# Editing a minibinder against a cupin 2 barrel protein

The target is a Cupin 2 conserved barrel domain-containing protein from unclassified Alphaproteobacteria.

Target sequence, possibly a single domain of the protein: MDATELSSEEMEKFVIRFKDLPNRVSPVRLVDMALPEFERKRYPVVGRSTEQSWPDKRVGEVEAFNLNFVSCNPKCGIAVHAHDSDEAFVILTGRWLISFGESNVTDIEVEPYDVVSVPPNVMHGLTNLSNSESFLLAAQGAHRGAAIKWSPRLVERVRALGLDAASVEHPGQTVS

Starting binder sequence: SDDDDDDTEAEVEAQKLIFLKIVRRQFKYVHDKKAKKYFLRLLADAKSIKQAKRVMAKFFKFVAKWYKNNQ

Backbone model:
């Protein structure tokens, strides 16, 4: 089978310039909506979970993985959760705390160009330890549609705000 | 307790203040002036914690839909 030939103009549409990415602010799920320390910016780049602002739609049709840049202000981060997809984080700027586990939490500090490889179904979270907005790249493999499993401690914090636990696990679903 | 009839006026107002903070924070990012007025009014008019929780359920469905349509 011969290689696909594209013109220079066509190939430019597959180069995603960071400066052109939409600046999308979290939240995306109830936990992000309820707890201000999980406020962050997401920059969808590649994959079907990000369908907007692509010069060529085929960038959004990639099924094998997703790429998102993420930035957080100081003390903000990504809430502890688990999912059935593989995920890796590449630290780009700042110092971060990576938290693994639920009952016995393991905290590891990481710095630019460190890579965190998270196995499926392992509880993980991240916190920006720097005094300025800091960036990472999240690469996530294809998942099988399993729901996000939130940290029980996080669910309890949301309950303490008077919110329904089912709303935490299934955003927008009314509990009756 | 899940029974709204036992909630004091002070408990209802305290819960509504927590919910109000969440709603106002979301509208910093969700650019819909009509929805903002609507949900702030619904929350203000809630007279029980159960009613306020129903407002929040509607609100989170709205926000989820808004992000789906604006991403």
């Amino acid at each position: 089978m011969d290689a696909t030939e594209l013109s220079s103009e066509e190939m430019e549409k597959f180069v995603i310039r960071f400066k052109d990415l939409p600046n999308r602010v979290s939240p995306v799920r109830l936990v992000d909506m309820a707890l201000p320390e999980f406020e962050r910016k997401r920059y969808p780049v590649v994959g079907r979970s990000t369908e907007q602002s692509w010069p060529d739609k085929r960038v959004g049709e990639v099924e094998a993985f997703n790429l998102n840049f993420v930035s957080c202000n100081p003390k903000c981060g990504i809430a502890v959760h688990a999912h059935d997809s593989d995920e890796a984080f590449v630290i780009l700027t700042g110092r971060w705390l990576i938290s693994f586990g639920e009952s016995n939490v393991t905290d590891i500090e990481v710095e630019p160009y460190d890579v965190v490889s998270v196995p499926p179904n392992v509880m993980h979270g991240l916190t920006n330890l720097s005094n300025s907005e800091s960036f990472l790249l999240a690469a996530q493999g294809a998942h099988r549609g399993a729901a996000i499993k939130w940290s029980p401690r996080l669910v309890e914090r949301v309950r303490a705000l008077g919110l329904d636990a089912a709303s935490v696990e299934h955003p927008g679903q009314t509990v009756s | 307790s899940d029974d709204d009839d036992d909630d004091t006026e002070a408990e209802v107002e305290a819960q509504k203040l927590i919910f109000l903070k969440i709603v106002r924070r979301q509208f910093k990012y969700v650019h819909d002036k009509k929805a903002k007025k609507y949900f702030l009014r619904l929350l203000a008019d809630a007279k029980s914690i159960k009613q306020a929780k129903r407002v929040m359920a509607k609100f989170f469905k709205f926000v989820a839909k808004w992000y789906k349509n604006n991403q």

All structures and outcomes described here come from computed models of the interface, and none has been measured.

## Step 1: K21P and N69K

With K21P in the binder's first helix and N69K in its third, the design is predicted to bind better than the start. Neither position touches the target consistently, before or after. The binder's A64 gains a contact with target P171, perhaps through a small adjustment of the helices, but the edited residues' own contacts do not explain the improvement. Both edits enter the running best.

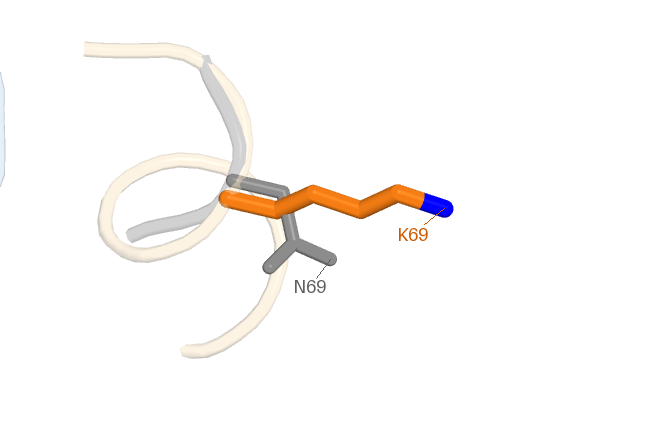
Close-up of N69K, with the old side chain in gray and the new in orange; target residues, blue in these close-ups, are too distant to be drawn here. Only one of the repeated predictions is pictured each time, with dashes for its possible hydrogen bonds; a bond that most other predictions lack is treated as absent in the text.

## Step 2: R25L and Y29L

R25L and Y29L, both in the first helix, give a design predicted to bind far worse than the running best. R25 hydrogen bonds to the backbone of target M33 and lies against P36 and E39. The binder's Y29 rests against target S26 and E39 and hydrogen bonds to the latter. The variant cannot be placed reliably on the target. Leucine's side chain can make neither hydrogen bond, which probably matters beside an acidic residue, although the two losses cannot be separated. The pair is discarded.

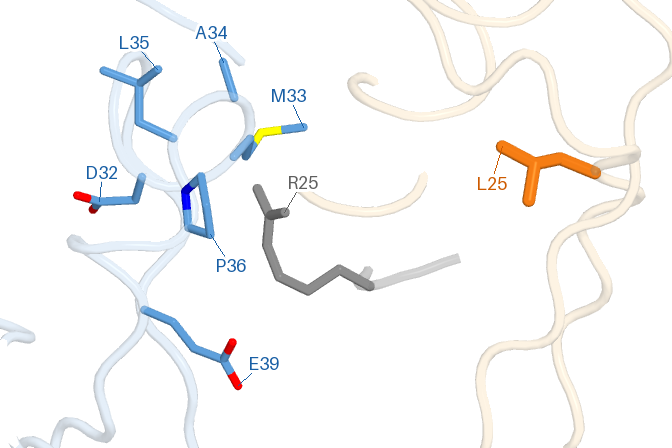
R25L, overlaid on the earlier design's pose, near target M33, P36 and E39.

## Step 3: K28Y and Y67F

Combining K28Y in the first helix with Y67F in the third also makes predicted binding far worse. K28 forms a salt bridge with target E39, whereas the uncharged tyrosine finds no lasting partner. Y67 only grazes target S26 and E51; the phenylalanine settles against P27, and the binder's A64 loses target P171. The new nonpolar contact may be poor compensation for the lost charge pair. Neither edit is kept.

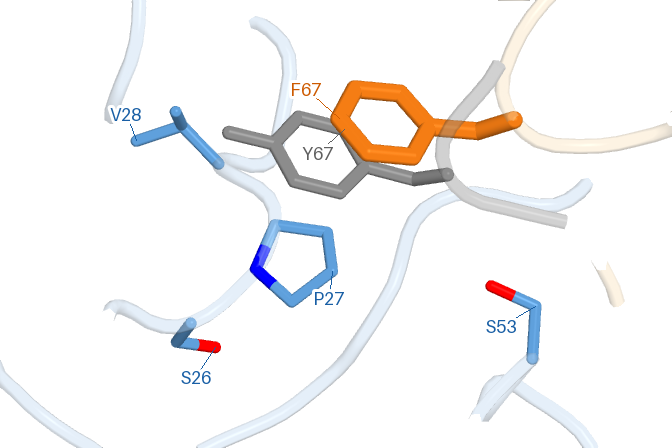
Y67F beside target S26, P27, V28 and S53.

## Step 4: I22F and R25M

The variant carrying I22F and R25M is predicted to bind far worse, and its position on the target is uncertain. These residues lie about a turn apart on the first helix, with I22 against target A34 and R25 bonded to the neighbouring M33 backbone. Phenylalanine may crowd a site that accommodates isoleucine, while methionine retains much of arginine's reach without its charge or hydrogen-bond donors. Either could be responsible, and the running best stands.

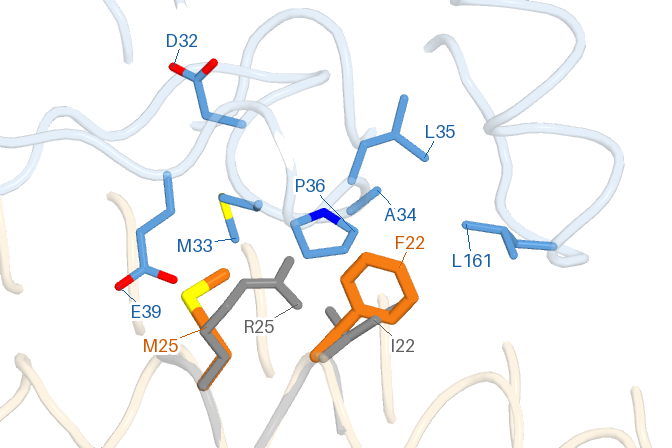
R25M and I22F, superimposed on the earlier design's pose, with target M33, A34, P36, E39 and L161.

## Step 5: K28V and Y67L

Predicted binding is far worse with K28V and Y67L. Valine, short and neutral, gives up the salt bridge to target E39 and makes no persistent contact of its own. The leucine reaches target P27 and H170, but the binder's V63 loses target M33 and its A64 loses P171. As in step 3, closer packing at position 67 fails to rescue a design lacking K28. Both edits are dropped.

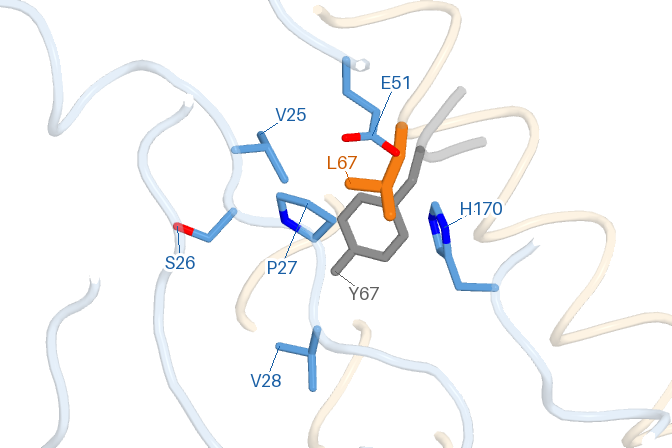
Y67L among target S26, P27, E51 and H170.

## Step 6: R25Y and Q71K

R25Y, together with Q71K at the binder's C-terminus, is predicted to bind far worse. No dependable pose emerges, so the fate of Q71's contact with target E51 is unknown. Tyrosine can donate a hydrogen bond, but its rigid, neutral ring is probably a poor substitute for a flexible arginine that reaches both the target's M33 backbone and E39. The pair is not retained.

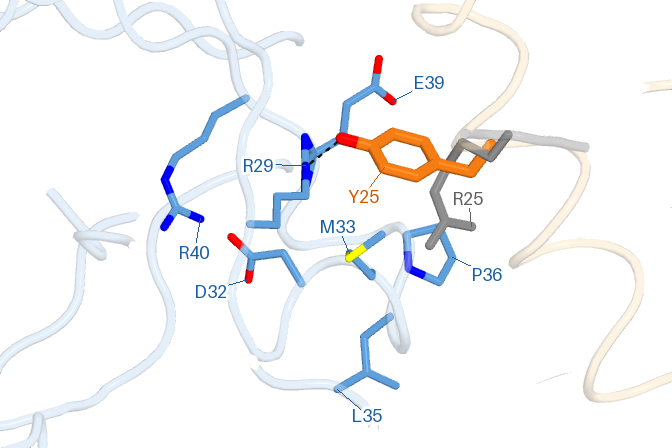
R25Y near target D32, M33, P36 and E39.

## Step 7: I18A and R25M

I18A and R25M, both on the first helix, yield far worse predicted binding. Here the contacts can be read. I18 sits against target L161, which the smaller alanine scarcely reaches. The binder's M25 lies against target M33 and P36, but the backbone hydrogen bond and the E39 contact are gone. This suggests that nonpolar packing supplies only part of what arginine offers, though the weakened contact at position 18 may share the cost. The running best is unchanged.

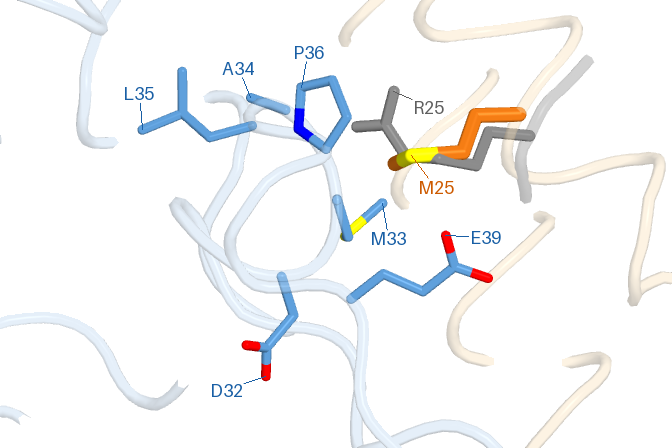
R25M alongside target M33, A34, P36 and E39.

## Step 8: I18Y, R25D and Y67D

The triple edit I18Y, R25D and Y67D is predicted to bind far worse, with no trustworthy placement. Tyrosine brings bulk and a hydroxyl to the nonpolar contact with target L161. The aspartates put negative charge where the old residues approach target E39 and E51, so repulsion is plausible. None of the three is kept. Every replacement of R25 so far has accompanied a large predicted loss, although always alongside another edit.

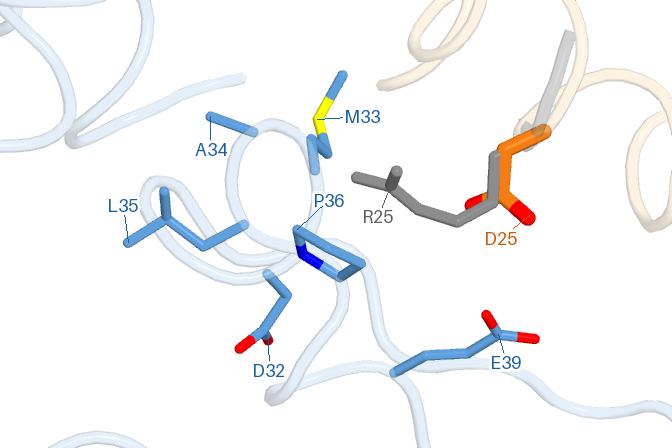
R25D, placed on the earlier design's pose, near target D32, M33 and E39.

## Step 9: A64Q and Y67G

With A64Q and Y67G in the third helix, the design is predicted to bind better. Alanine's contact with target P171 gives way to light contacts between the glutamine and target V28, M33 and H170. Glycine gives up the tyrosine's marginal contacts with target S26 and E51.

These small changes do not clearly explain the gain. Removing the ring may let the helix sit more comfortably, or the longer glutamine may help. The result does suggest that neither a large side chain at position 67 nor alanine's P171 contact is essential. Both edits join the running best.

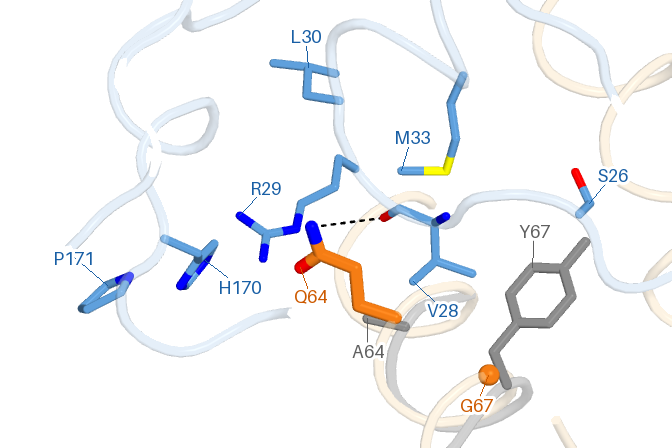
A64Q and Y67G with target S26, V28, M33, H170 and P171.

## Step 10: K28P and Y29F

The adjacent edits K28P and Y29F make predicted binding worse. Proline abolishes the salt bridge with target E39 and may disturb the end of the first helix. Phenylalanine still lies against target E39, and touches V25 in place of S26, but lacks the hydroxyl for a hydrogen bond. The binder's R25 also loses its E39 contact. Three binder residues thus loosen their hold on one glutamate, a likely reason for the decline. The edits are set aside.

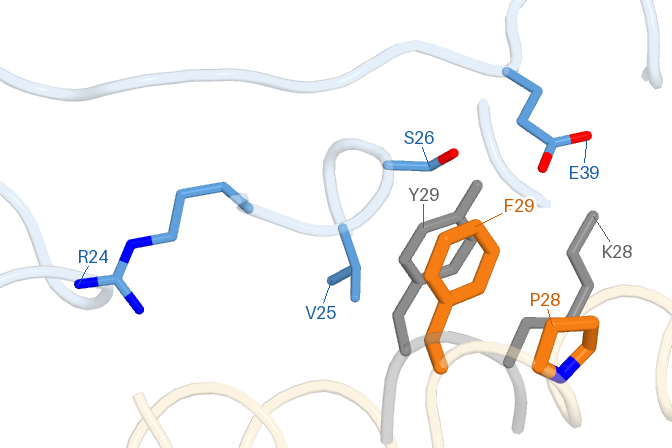
Y29F and K28P near target V25, S26 and E39.

## Step 11: Q26M, A44K and K53R

Q26M, A44K and K53R, one edit in each helix, give a design predicted to bind far worse. Q26 both touches target M33 and hydrogen bonds to its backbone; methionine preserves only the packing. Position 44 has no stable target contact in either form, and at 53 a contact with target G162 becomes a backbone hydrogen bond. The binder's Y29 gains target M33, but F60 and V63 both lose it. That loosening of the third helix may outweigh the gains, and all three edits are rejected.

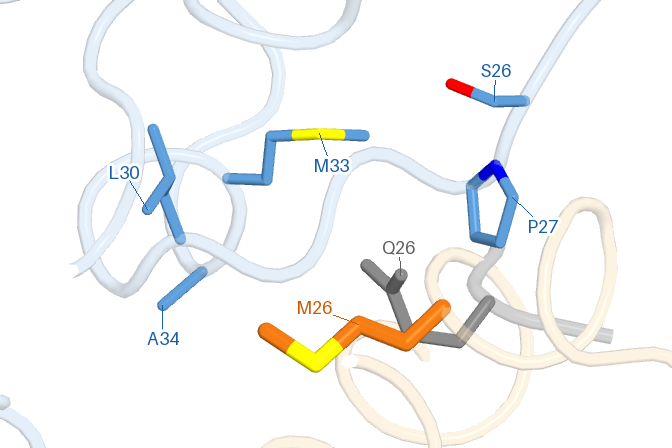
Q26M with target P27, L30, M33 and A34.

## Step 12: F19Q and Q26K

Predicted binding becomes far worse with F19Q and Q26K, and the model finds no convincing pose. F19, in the first helix, covers target G162 and L163, a surface that probably suits a nonpolar ring more than an amide. Lysine at 26 introduces a charge beside the nonpolar side chain of target M33. Neither edit goes forward.

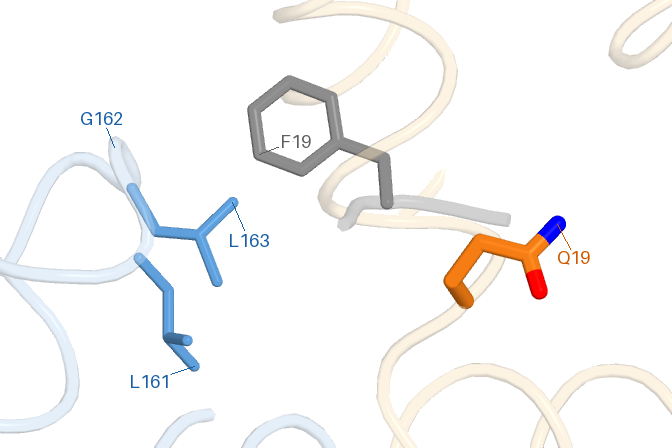
F19Q, overlaid on the earlier design's pose, beside target L161, G162 and L163.

## Step 13: F19M and Q26R

A design with F19M and Q26R is likewise predicted to bind far worse. The methionine touches target L161 instead of G162 and L163, while the arginine hydrogen bonds to the backbones of target S26 and M33. The binder shifts: I22 reaches target L161, K53 reaches A160, and R25 forms a salt bridge with E39. However, the binder's Q15 loses its hydrogen bond to the target's L161 backbone, I18 loses L161, and M56 loses L163. The added polar contacts apparently cannot repay the disruption of this patch, and the running best remains.

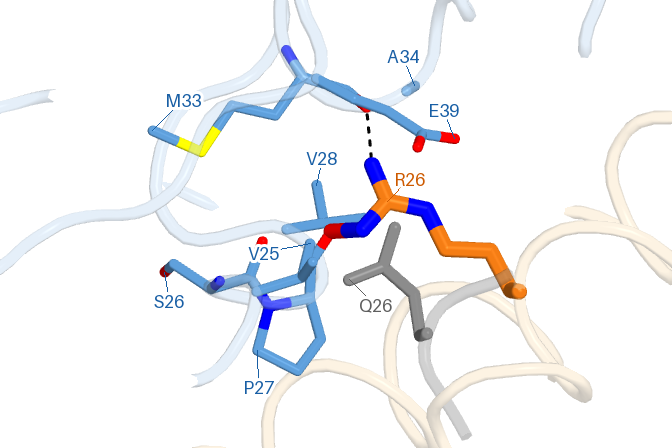
Q26R among target S26, P27, M33 and E39.

## Step 14: F19K and K68M

F19K and K68M leave the design predicted to bind far worse, without a reliable pose. K68, in the third helix, has no regular target contact to lose, so suspicion falls on the lysine replacing the ring against target G162 and L163. This reading fits both earlier replacements of F19, although none was tested alone. The pair is discarded.

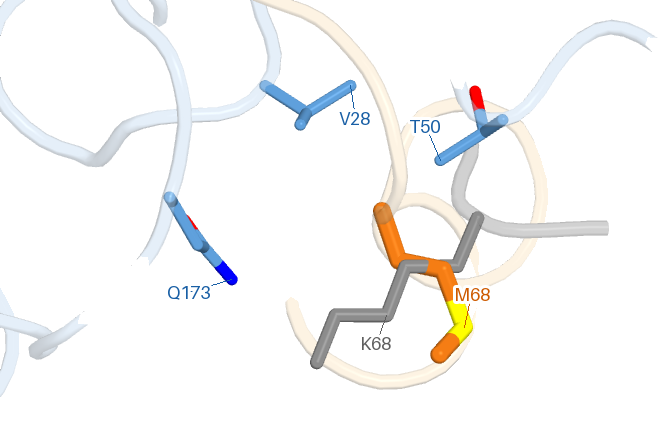
K68M, superimposed on the earlier design's pose, with target V28, T50 and Q173.

## Step 15: D5G, Q26F and A35G

D5G, Q26F and A35G produce a design predicted to bind better. Positions 5, in the N-terminal loop, and 35, in the second helix, make no sustained target contact before or after. The phenylalanine gives up glutamine's backbone hydrogen bond but lies against both target P27 and M33. As the pose shifts, the binder's Y29 and V30 gain target P27 and F59 gains M33, while F60 loses L30.

An aromatic ring may bridge the proline and methionine in a way that the earlier methionine, lysine and arginine do not. The bond lost in step 11 therefore seems dispensable, though the two glycines could also contribute here. All three edits are kept.

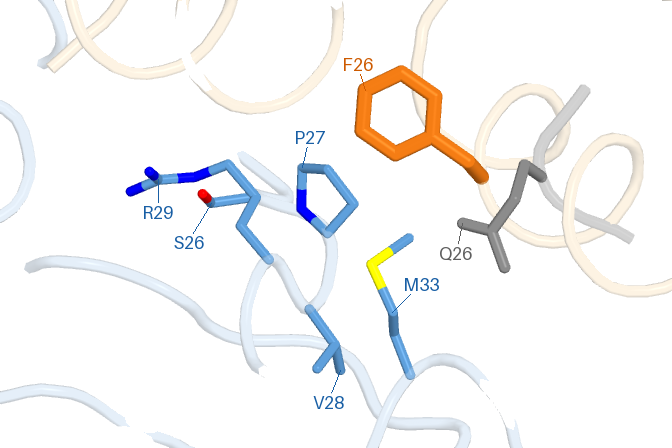
Q26F beside target S26, P27, R29 and M33.

## The final design

The design from step 15 is the best overall. It carries D5G, K21P, Q26F, A35G, A64Q, Y67G and N69K, has a confidently modelled interface, and is predicted to bind far better than the start.

Final binder sequence: SDDDGDDTEAEVEAQKLIFLPIVRRFFKYVHDKKGKKYFLRLLADAKSIKQAKRVMAKFFKFVQKWGKKNQ

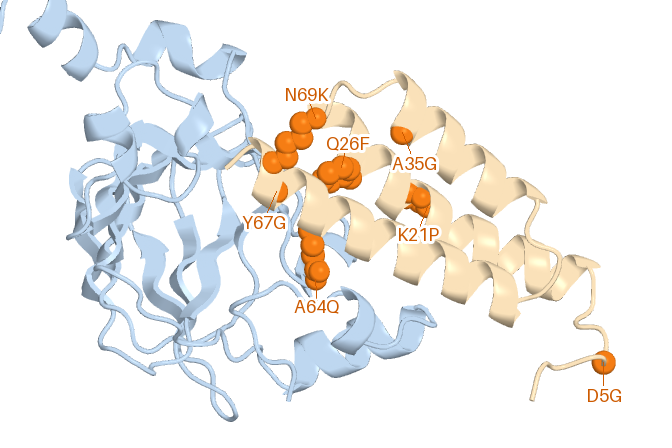
The final complex, with the target in pale blue, the binder in pale orange and side chains that differ from the start as orange spheres.

## What the target wants from a binder

The predictions favor an interface built from the binder's first and third helices. Around target E39, they favor arginine at 25, which also bonds to the M33 and A34 backbones, lysine at 28 for the salt bridge, and tyrosine at 29 for packing and a hydrogen bond.

Elsewhere they mainly favor nonpolar side chains. The binder's F26, V30 and W66 cover target P27, while F26, F59, F60 and V63 surround M33, and I22 meets A34. Target L161 to L163 is covered by the binder's I18, F19, M56 and F60, with Q15 bonding to the backbone. Toward the binder's C-terminus, Q64 bonds to the target's E169 backbone, the backbones of K69 and Q71 bond to Q52, and glycine suffices at 67.

The predictions disfavor removing the charges at 25 and 28, losing the hydroxyl at 29, replacing the ring at 19, resizing 18 or 22, and putting a positive charge at 26. Because every step combines edits, these preferences remain inferences, best supported at 19, 25 and 28, where several different replacements each accompany worse predicted binding.